Binder Workshop: Reading Substitutions Against a YdhG-like Domain

The target is the YdhG-like domain-containing protein from Dietzia timorensis.

Target sequence: MAKPTTIDEYIAPLTPEQAESIEEFRRLGHSAVPDAEEAVKWGHPAIVHPRGTILFVFSAHAKHASIAFTPSTREHFDAQLTDYSTGKGSVKLPYTQEIPSALIKEMMSFRLREFEDDGVLWM
Starting binder, the first best design so far: SNHLTDEELADEYPPEAIDAMFEVRDRALREGLTRAEFQRLKEEKAREFARISPALARQFLSMFEENPEFLKRLPQ

Folding the sequences together gives this model.
């Protein structure tokens, strides 16, 4: 099967719970980021700023969804993320828990502001 | 979290590769690595990923290839 090139193509083979999570991140991304552009980066959904930087990348896995931000964004929310497994920029969201949509949207908004106000790029 | 099997690592691929990319980037900046030292560090990590999956190694390396401007942040 060909690798997906759109988020719709990425979602198509997913289970219902996987698709629901990806669609929620997608919805939140468009809510938090005016004029958000969609992309597929390294085989996974991404929201890209119109000026070209990746804002965040999200993915579905067997037992959890994941969303990755810059380390500066992820670290800013350390106190609110103690109940989740995290990496340098990533947050894992088990399908057995409700997505904390308000927190995720806050993180998305923070990532947008750090780029627009402070020039923090993805790389 | 617990030690992951090779199959569980494959399931985690985009988060692990992205997190590793950030770790390599941040180490290069923190330690003031030259471009040559950074290339060696990047290749070393890619070889570690290749033992799990050649696809993970290629994915990891592509994150840097798609952002060539990063090298300008490092000393010659």
């Amino acid at each position: 099967m060909a690798k997906p090139t759109t988020i719709d193509e990425y979602i198509a083979p997913l289970t219902p719970e996987q698709a629901e999570s990806i669609e929620e991140f997608r919805r939140l991304g468009h809510s938090a980021v005016p004029d958000a552009e969609e992309a597929v980066k390294w085989g996974h959904p991404a929201i890209v700023h119109p000026r070209g930087t990746i804002l965040f990348v999200f993915s579905a896995h067997a037992k959890h969804a994941s969303i990755a931000f810059t380390p500066s964004t992820r670290e800013h929310f350390d106190a609110q993320l103690t109940d989740y497994s995290t990496g340098k920029g990533s947050v894992k969201l088990p399908y057995t828990q409700e997505i904390p949509s308000a927190l995720i949207k806050e993180m998305m908004s923070f990532r947008l502001r750090e780029f627009e106000d402070d020039g923090v790029l993805w790389m | 979290s617990n030690h992951l099997t090779d199959e569980e690592l494959a399931d985690e691929y985009p988060p692990e590769a992205i997190d590793a990319m950030f770790e390599v980037r941040d180490r290069a900046l923190r330690e003031g690595l030259t471009r040559a030292e950074f290339q060696r560090l990047k290749e070393e990590k890619a070889r570690e990923f290749a033992r799990i999956s050649p696809a993970l190694a290629r994915q990891f390396l592509s994150m840097f290839e798609e952002n060539p401007e990063f090298l300008k942040r490092l000393p010659q």

All structures and binding outcomes here are computed predictions; none has been measured.

1. Problem: In the binder's helix 1, I18 lies against the target's W42, V57, A68 and W122. Is the variant with I to L at position 18 going to bind the target worse?
Solution: Yes, worse, by prediction. L18 keeps only W122, and nearby F22, D26 and Q59 each lose a contact. Leucine is as greasy as isoleucine but branches differently, so shape is the likely issue. I18 stays.

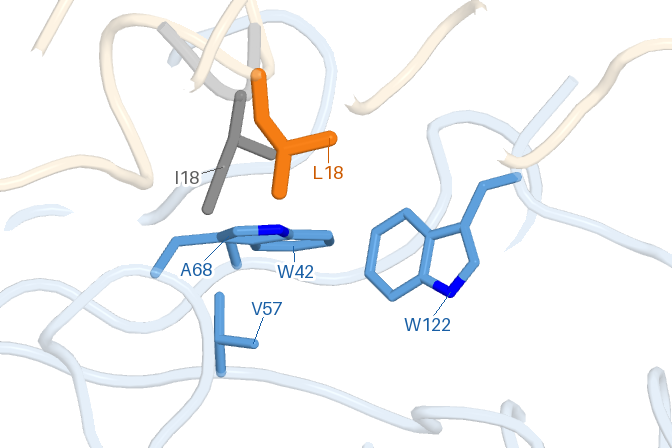
I to L at position 18, old side chain gray, new one orange, with target residues W42, V57, A68 and W122 in blue. Each close-up shows one of several predicted models, with close polar atoms joined by dashes; the text counts only contacts that most of the models share.

2. Problem: D19, also in helix 1, touches the target's G87 and K88. Its side chain hydrogen-bonds to the backbone of K88, G89 and S90, and to the S90 side chain. Is predicted binding lower or higher after D to Q at position 19?
Solution: Far lower. The model cannot place this variant reliably, so no new contacts can be read. Glutamine is longer and carries no charge, and either difference could upset so closely bonded a site. D19 stays.

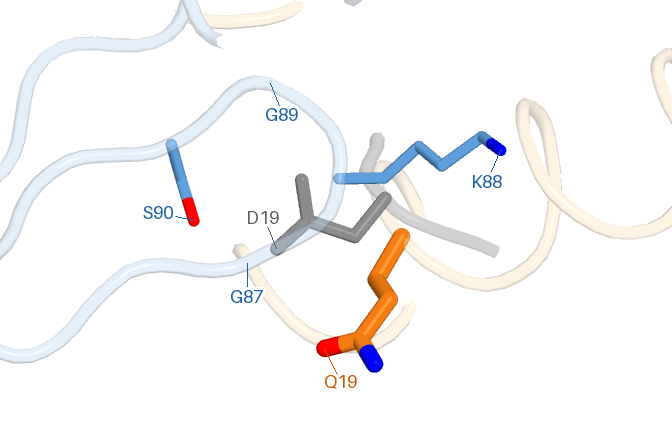
D to Q at position 19, laid onto the earlier design's pose, with target residues G87, K88, G89 and S90.

3. Problem: Near the start of helix 1, D11 makes a backbone hydrogen bond to the target's H61, while its side chain bonds to the backbone of A62. Is D to N at position 11 harmful or helpful?
Solution: Helpful, apparently, in the computed ranking. The backbone of N11 now bonds to H44 instead. Nearby, E16 gains a salt bridge with the target's K92, while E12 loses its own, along with a hydrogen bond to H64. These exchanges do not clearly explain the gain. N11 is carried forward.

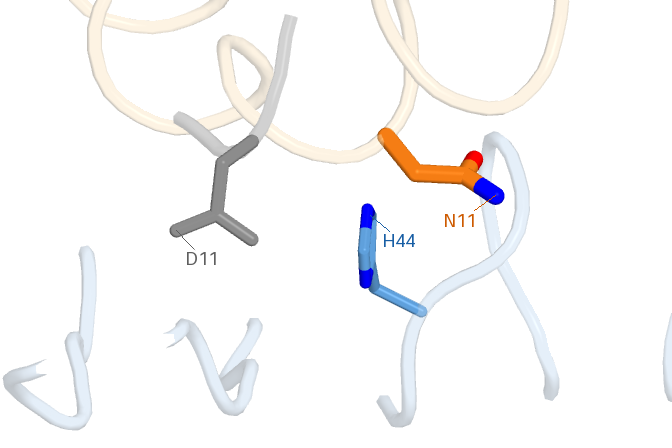
D to N at position 11, the old binder laid onto the new pose, with target residue H44.

4. Problem: Three substitutions come together: E to W at position 7, D to E at 19 and E to Y at 66. E7, in helix 1, only grazes the target's K3; D19 holds the K88 to S90 stretch; E66, in helix 3, lies against W42. Does the trio favour binding or disfavour it?
Solution: It disfavours it strongly, the prediction says. Again no dependable placement emerges, so the new contacts are unknown. Glutamate keeps the charge of D19 but is longer, which may matter there; the trio cannot show which change does the damage. None is kept.

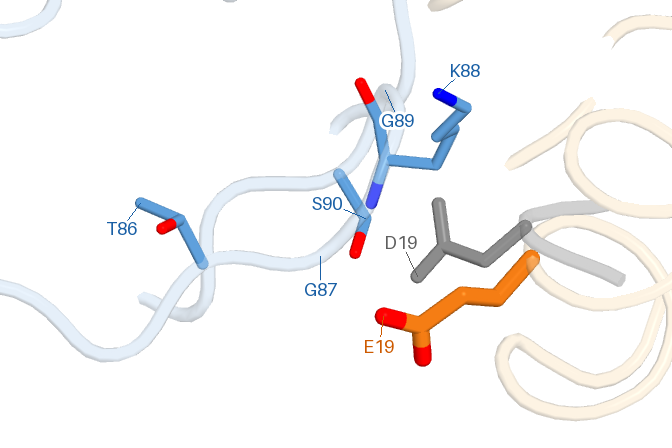
D to E at position 19, laid onto the earlier design's pose, with target residues T86, G87, K88, G89 and S90.

5. Problem: P14, in helix 1, rests against the target's H44. Is the variant with P to L at position 14 going to bind worse?
Solution: No, better, according to the model. L14 reaches both W42 and H44, and N11 now rests against H44 as well. A larger greasy side chain probably suits these aromatic neighbours. L14 joins N11 in the best design so far.

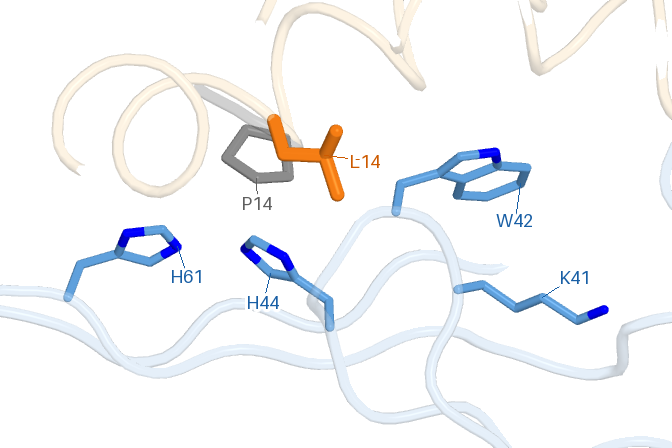
P to L at position 14, with target residues K41, W42, H44 and H61.

6. Problem: F22, in helix 1, spreads over the target's F69, T70, P71, K88 and W122. Is predicted binding lower or higher after F to L at position 22?
Solution: Lower. L22 touches only P71 and K88. Elsewhere, N11 no longer rests against H44, and I18 loses V57 and A68. Leucine is smaller and has no aromatic ring, so it likely covers too little of this patch. F22 stays.

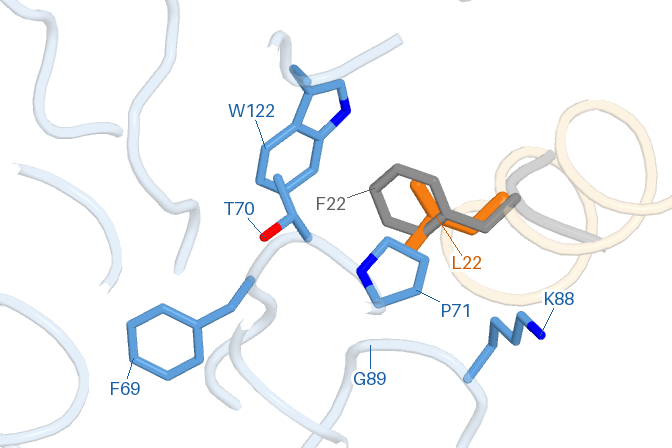
F to L at position 22, with target residues F69, T70, P71, K88, G89 and W122.

7. Problem: Now E to M at position 12, R to K at 25 and M to Y at 63 arrive together. E12 hydrogen-bonds to the target's H61, R25 lies against M123, and M63, in helix 3, lies against W42. Is the set harmful or helpful?
Solution: Harmful, apparently, by prediction. K25 and Y63 keep their partners, but M12 has only a faint contact with H61. N11 loses its backbone bond to H44, and I18 loses V57 and A68. Methionine cannot replace glutamate's charge, a possible factor, but the set does not isolate it. All three are dropped.

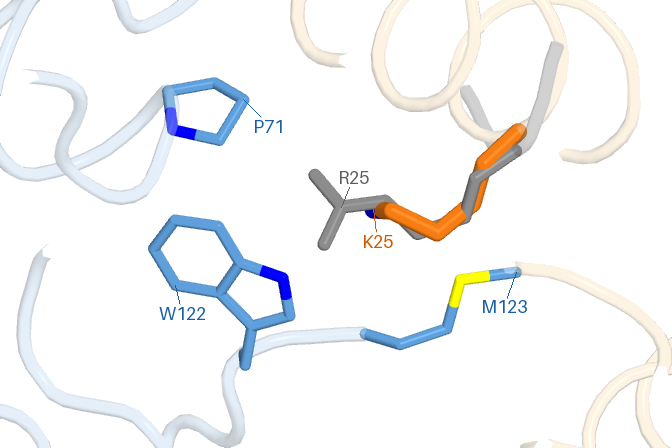
R to K at position 25, with target residues P71, W122 and M123.

8. Problem: Q39 sits in helix 2, with no lasting contact to the target. Does Q to H at position 39 favour binding or disfavour it?
Solution: Neither, it seems; the predicted binding is about the same. H39 has no lasting contact either, which probably explains the indifference. The best design so far keeps Q39.

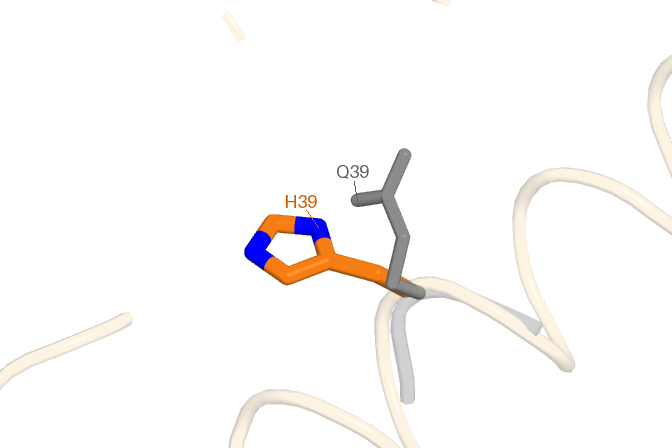
Q to H at position 39, where no target residue is close enough to be drawn.

9. Problem: R27 is in helix 1 but makes no steady contact with the target. Is the variant with R to K at position 27 going to bind worse?
Solution: No, about equally, in the model. K27 also stays clear of the target and keeps the positive charge, so little changes, although I18 loses its contact with A68. R27 stays.

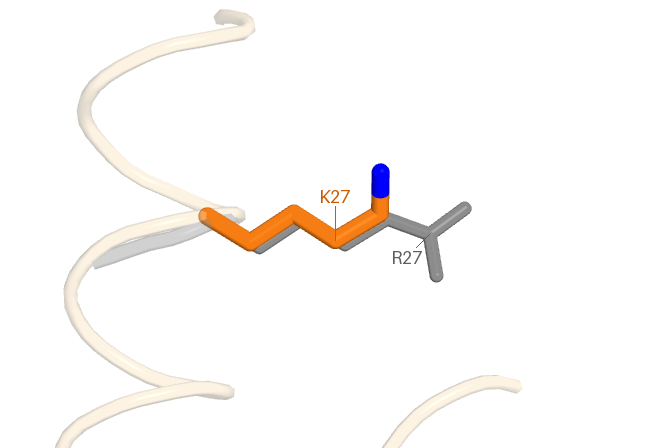
R to K at position 27, where no target residue is close enough to be drawn.

10. Problem: The next variant combines E to V at position 12, E to D at 23 and E to D at 66. E12 bonds to the target's H61, E23 forms a salt bridge with K88, and E66 both hydrogen-bonds to W42 and lies against it. Is predicted binding lower or higher?
Solution: Lower. V12 hardly meets H61. D23 keeps its salt bridge, and D66 keeps its hydrogen bond but leans on I54 rather than W42. F38 and R73 gain contacts with M123, while N11 loses H44 and P15 loses S66. Valine's lack of charge may contribute, but the three are not separated. None is kept.

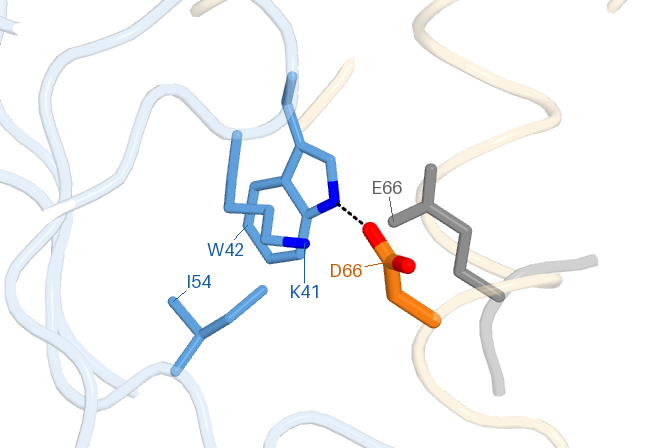
E to D at position 66, with target residues K41, W42 and I54.

11. Problem: N11 meets the target's H44 through a backbone hydrogen bond and through side-chain contact. Is N to S at position 11 harmful or helpful?
Solution: Neither, apparently; the prediction is about level. S11 keeps the backbone bond and adds a side-chain hydrogen bond to H44, while Q59 loses some contact with W42. Both residues are small and polar, which probably makes them near equivalents. N11 stays.

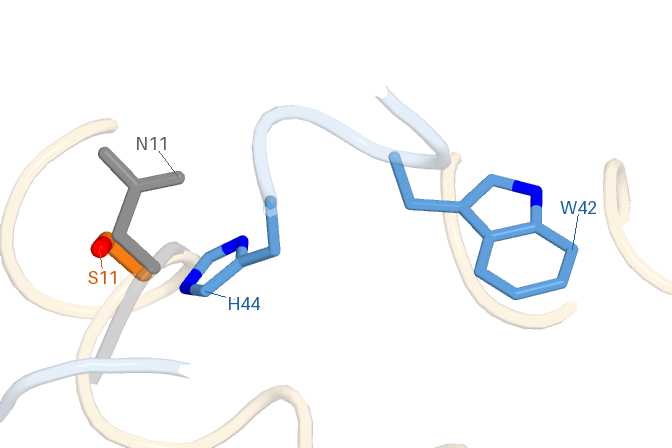
N to S at position 11, with target residues W42 and H44.

12. Problem: Here E to K at position 7, E to Y at 23 and E to Q at 66 are combined. E7 grazes the target's K3, E23 pairs with K88, and E66 bonds to and lies against W42. Does the combination favour binding or disfavour it?
Solution: Neither, it seems, by prediction. K7 still grazes K3, Y23 gives up the salt bridge for a slight touch on K88, and Q66 keeps only the hydrogen bond. That surviving bond may help, but small gains and losses could also cancel. The three glutamates stay.

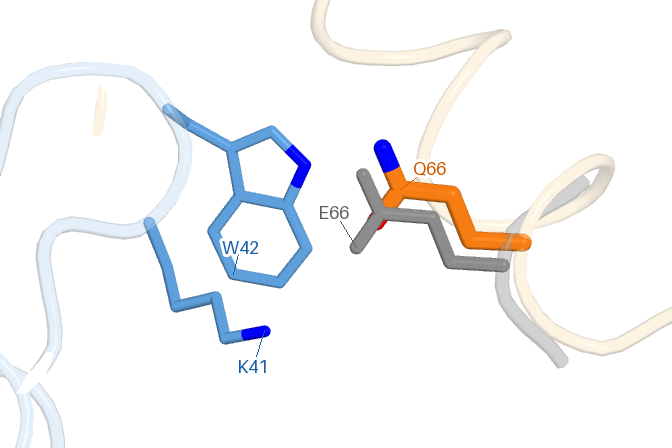
E to Q at position 66, with target residues K41 and W42.

13. Problem: P15, in helix 1, rests against the target's H61 and S66. Is the variant with P to F at position 15 going to bind worse?
Solution: No, about equally, the model suggests. F15 reaches much further, touching V57, F58, S59, S66, I67, A68 and S90. E66 also gains a salt bridge with K41 and contact with I54, but loses its bond to W42; I18 loses V57. The contacts do not explain why so much added surface brings no gain. P15 stays.

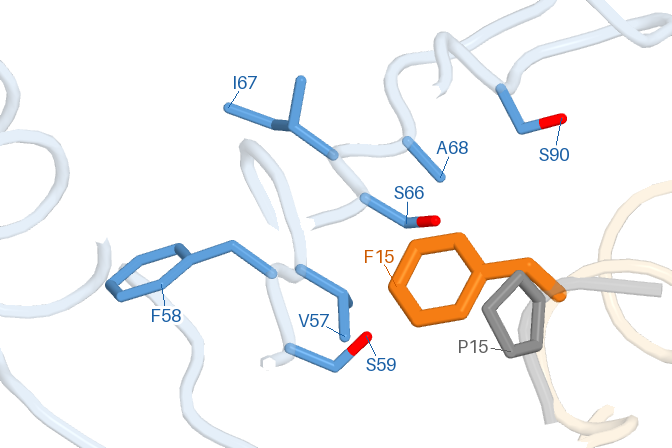
P to F at position 15, with target residues V57, F58, S59, S66, I67, A68 and S90.

14. Problem: R73, in helix 4, makes only marginal contact with the target's M123. Is predicted binding lower or higher after R to K at position 73?
Solution: Neither; essentially the same. K73 has the same marginal contact and the same charge, so there is little to alter. R73 stays.

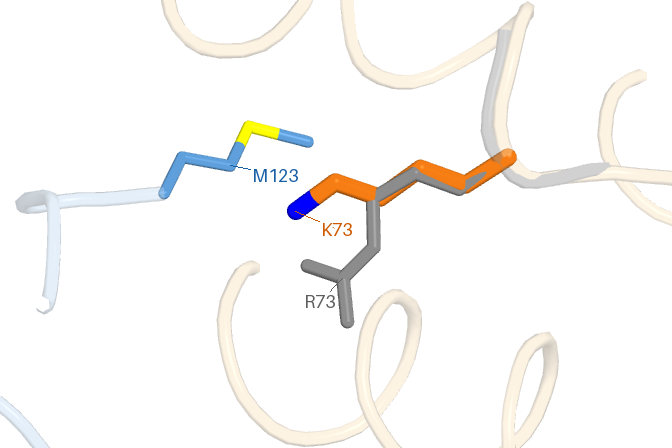
R to K at position 73, with target residue M123.

15. Problem: N to I at position 11, F to W at 22 and E to L at 23 come as a set. N11 meets the target's H44, F22 covers the F69 to P71 stretch with K88 and W122, and E23 pairs with K88. Is the set harmful or helpful?
Solution: Very harmful, apparently, in the prediction. Yet I11 keeps its contacts, and W22 adds G89 and a hydrogen bond to the backbone of W122. L23 touches K88 without a salt bridge, and D19 loses its bond to the S90 backbone. Tryptophan's extra bulk may disturb the neighbourhood, but the contacts do not account for so large a drop. None is kept.

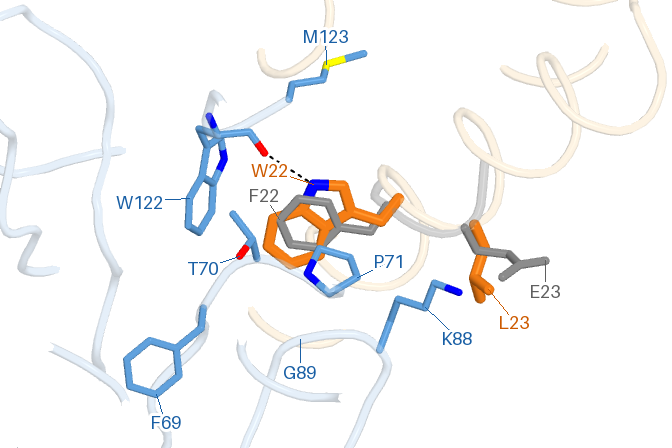
F to W at position 22 and E to L at position 23, with target residues F69, T70, P71, K88, G89, W122 and M123.

16. Problem: F22 returns alone, still covering the target's F69, T70, P71, K88 and W122. Does F to K at position 22 favour binding or disfavour it?
Solution: It disfavours it strongly, as modelled. K22 bonds to the backbone of F69 and touches P71, K88 and W122. N11 gains several hydrogen bonds, but P15 loses S66 and I18 loses V57. A positive charge beside K88, in a largely greasy patch, is the likely trouble. F22 stays.

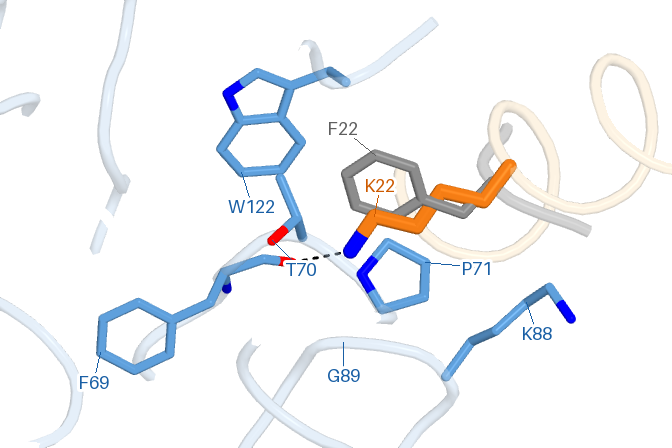
F to K at position 22, with target residues F69, T70, P71, K88, G89 and W122.

17. Problem: This variant joins E to D at position 16, Q to M at 59 and L to P at 71. E16, in helix 1, pairs with the target's K92. Q59, in helix 3, bonds to the backbone of W42 and lies against it. L71, in helix 4, has no steady contact. Is the variant going to bind worse?
Solution: No, better, by prediction. D16 loses K92, M59 keeps its contact with W42 without the hydrogen bond, and the binder's P71 touches nothing. E66 now pairs with K41 and reaches I54, though it loses its bond to W42. Greasy methionine may suit W42 well, but the credit cannot be divided. All three are carried forward, beside N11 and L14.

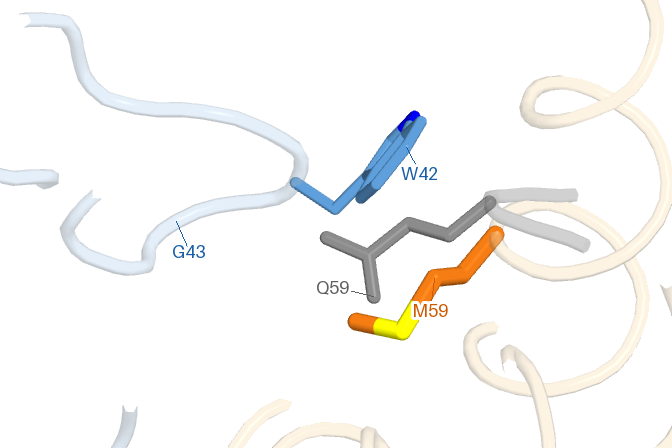
Q to M at position 59, with target residues W42 and G43.

18. Problem: I to L at position 18 comes back, with E to D at 66 and N to D at 67. I18 lies against the target's W42, V57, A68 and W122. E66 pairs with K41 and touches W42, I54 and W122. N67, in the loop after helix 3, bonds to the backbone of M123 and lies against it. Is predicted binding lower or higher?
Solution: Far lower. L18 keeps only W42 and V57, D66 has just faint contact with K41 and W42, and D67 loses its hydrogen bond. L14 and M59 also lose W42. Aspartate is shorter than glutamate and may fall short of K41, though the three losses overlap. None is kept.

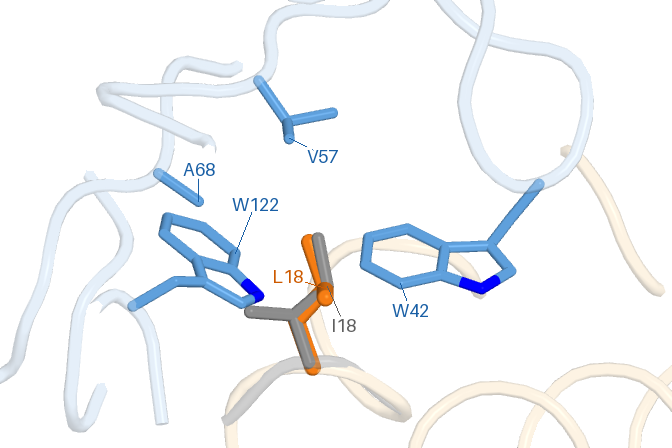
I to L at position 18, with target residues W42, V57, A68 and W122.

19. Problem: Finally, E to D at position 12, M to F at 63 and F to Y at 70 are combined. E12 now only skims the target's H61 and A62, M63 lies against W42, and F70, in helix 4, lies against M123. Is the trio harmful or helpful?
Solution: Very harmful, apparently, by prediction. The changed residues largely keep their partners. Elsewhere, I18 and S62 lose W42, and E66 trades its K41 salt bridge for a hydrogen bond to W42, while E69 gains T53 and L121. These contacts do not explain the size of the fall. None is kept.

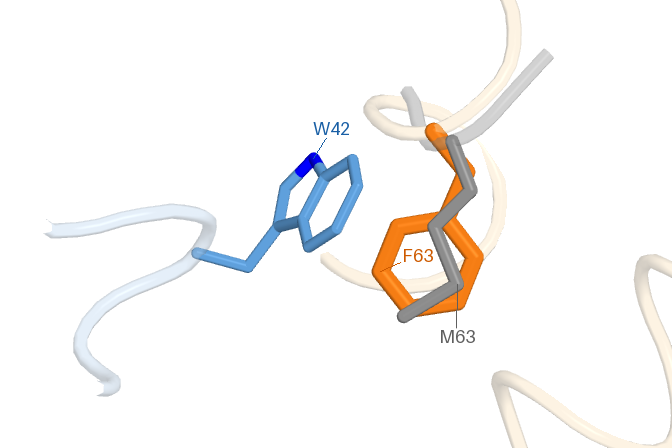
M to F at position 63, with target residue W42.

The overall best is therefore the variant from problem 17, predicted to bind far better than the start. It carries N11, L14, D16, M59 and P71.

Final binder: SNHLTDEELANEYLPDAIDAMFEVRDRALREGLTRAEFQRLKEEKAREFARISPALARMFLSMFEENPEFPKRLPQ

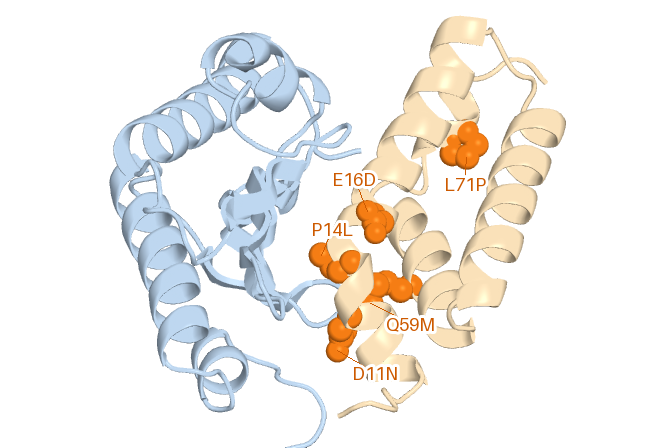
The whole final complex, target pale blue and binder pale orange, with the side chains that differ from the start as orange spheres.

What this target wants from a binder

The predictions favor a helix 1 that carries most of the interface. Position 19 wants a short acid for the K88 to S90 stretch: glutamine alone fails badly, and glutamate fails in company. Position 22 wants phenylalanine over the greasy patch around F69, P71 and W122; leucine is too small, lysine is worse still, and tryptophan is untested alone. Position 18 prefers isoleucine to leucine. Leucine at 14 suits W42 and H44, and a small polar residue, asparagine or serine, suits 11.

Helix 3 closes over W42. Methionine at 59 and 63 looks suitable, though neither was tested alone. Glutamate at 66 can pair with K41; aspartate there appears only in losing combinations, while glutamine sits in a neutral one. Glutamate at 12 is also best left alone, with the same doubt, since each replacement came in a losing set. An acid at 23 can pair with K88, but its loss was tolerated once.

Positions 27, 39 and 73 tolerate the single changes tried, and 15 accepts phenylalanine without benefit. Avoid positive charge at 22 and any casual change at 19, and do not assume that more contacts mean stronger predicted binding.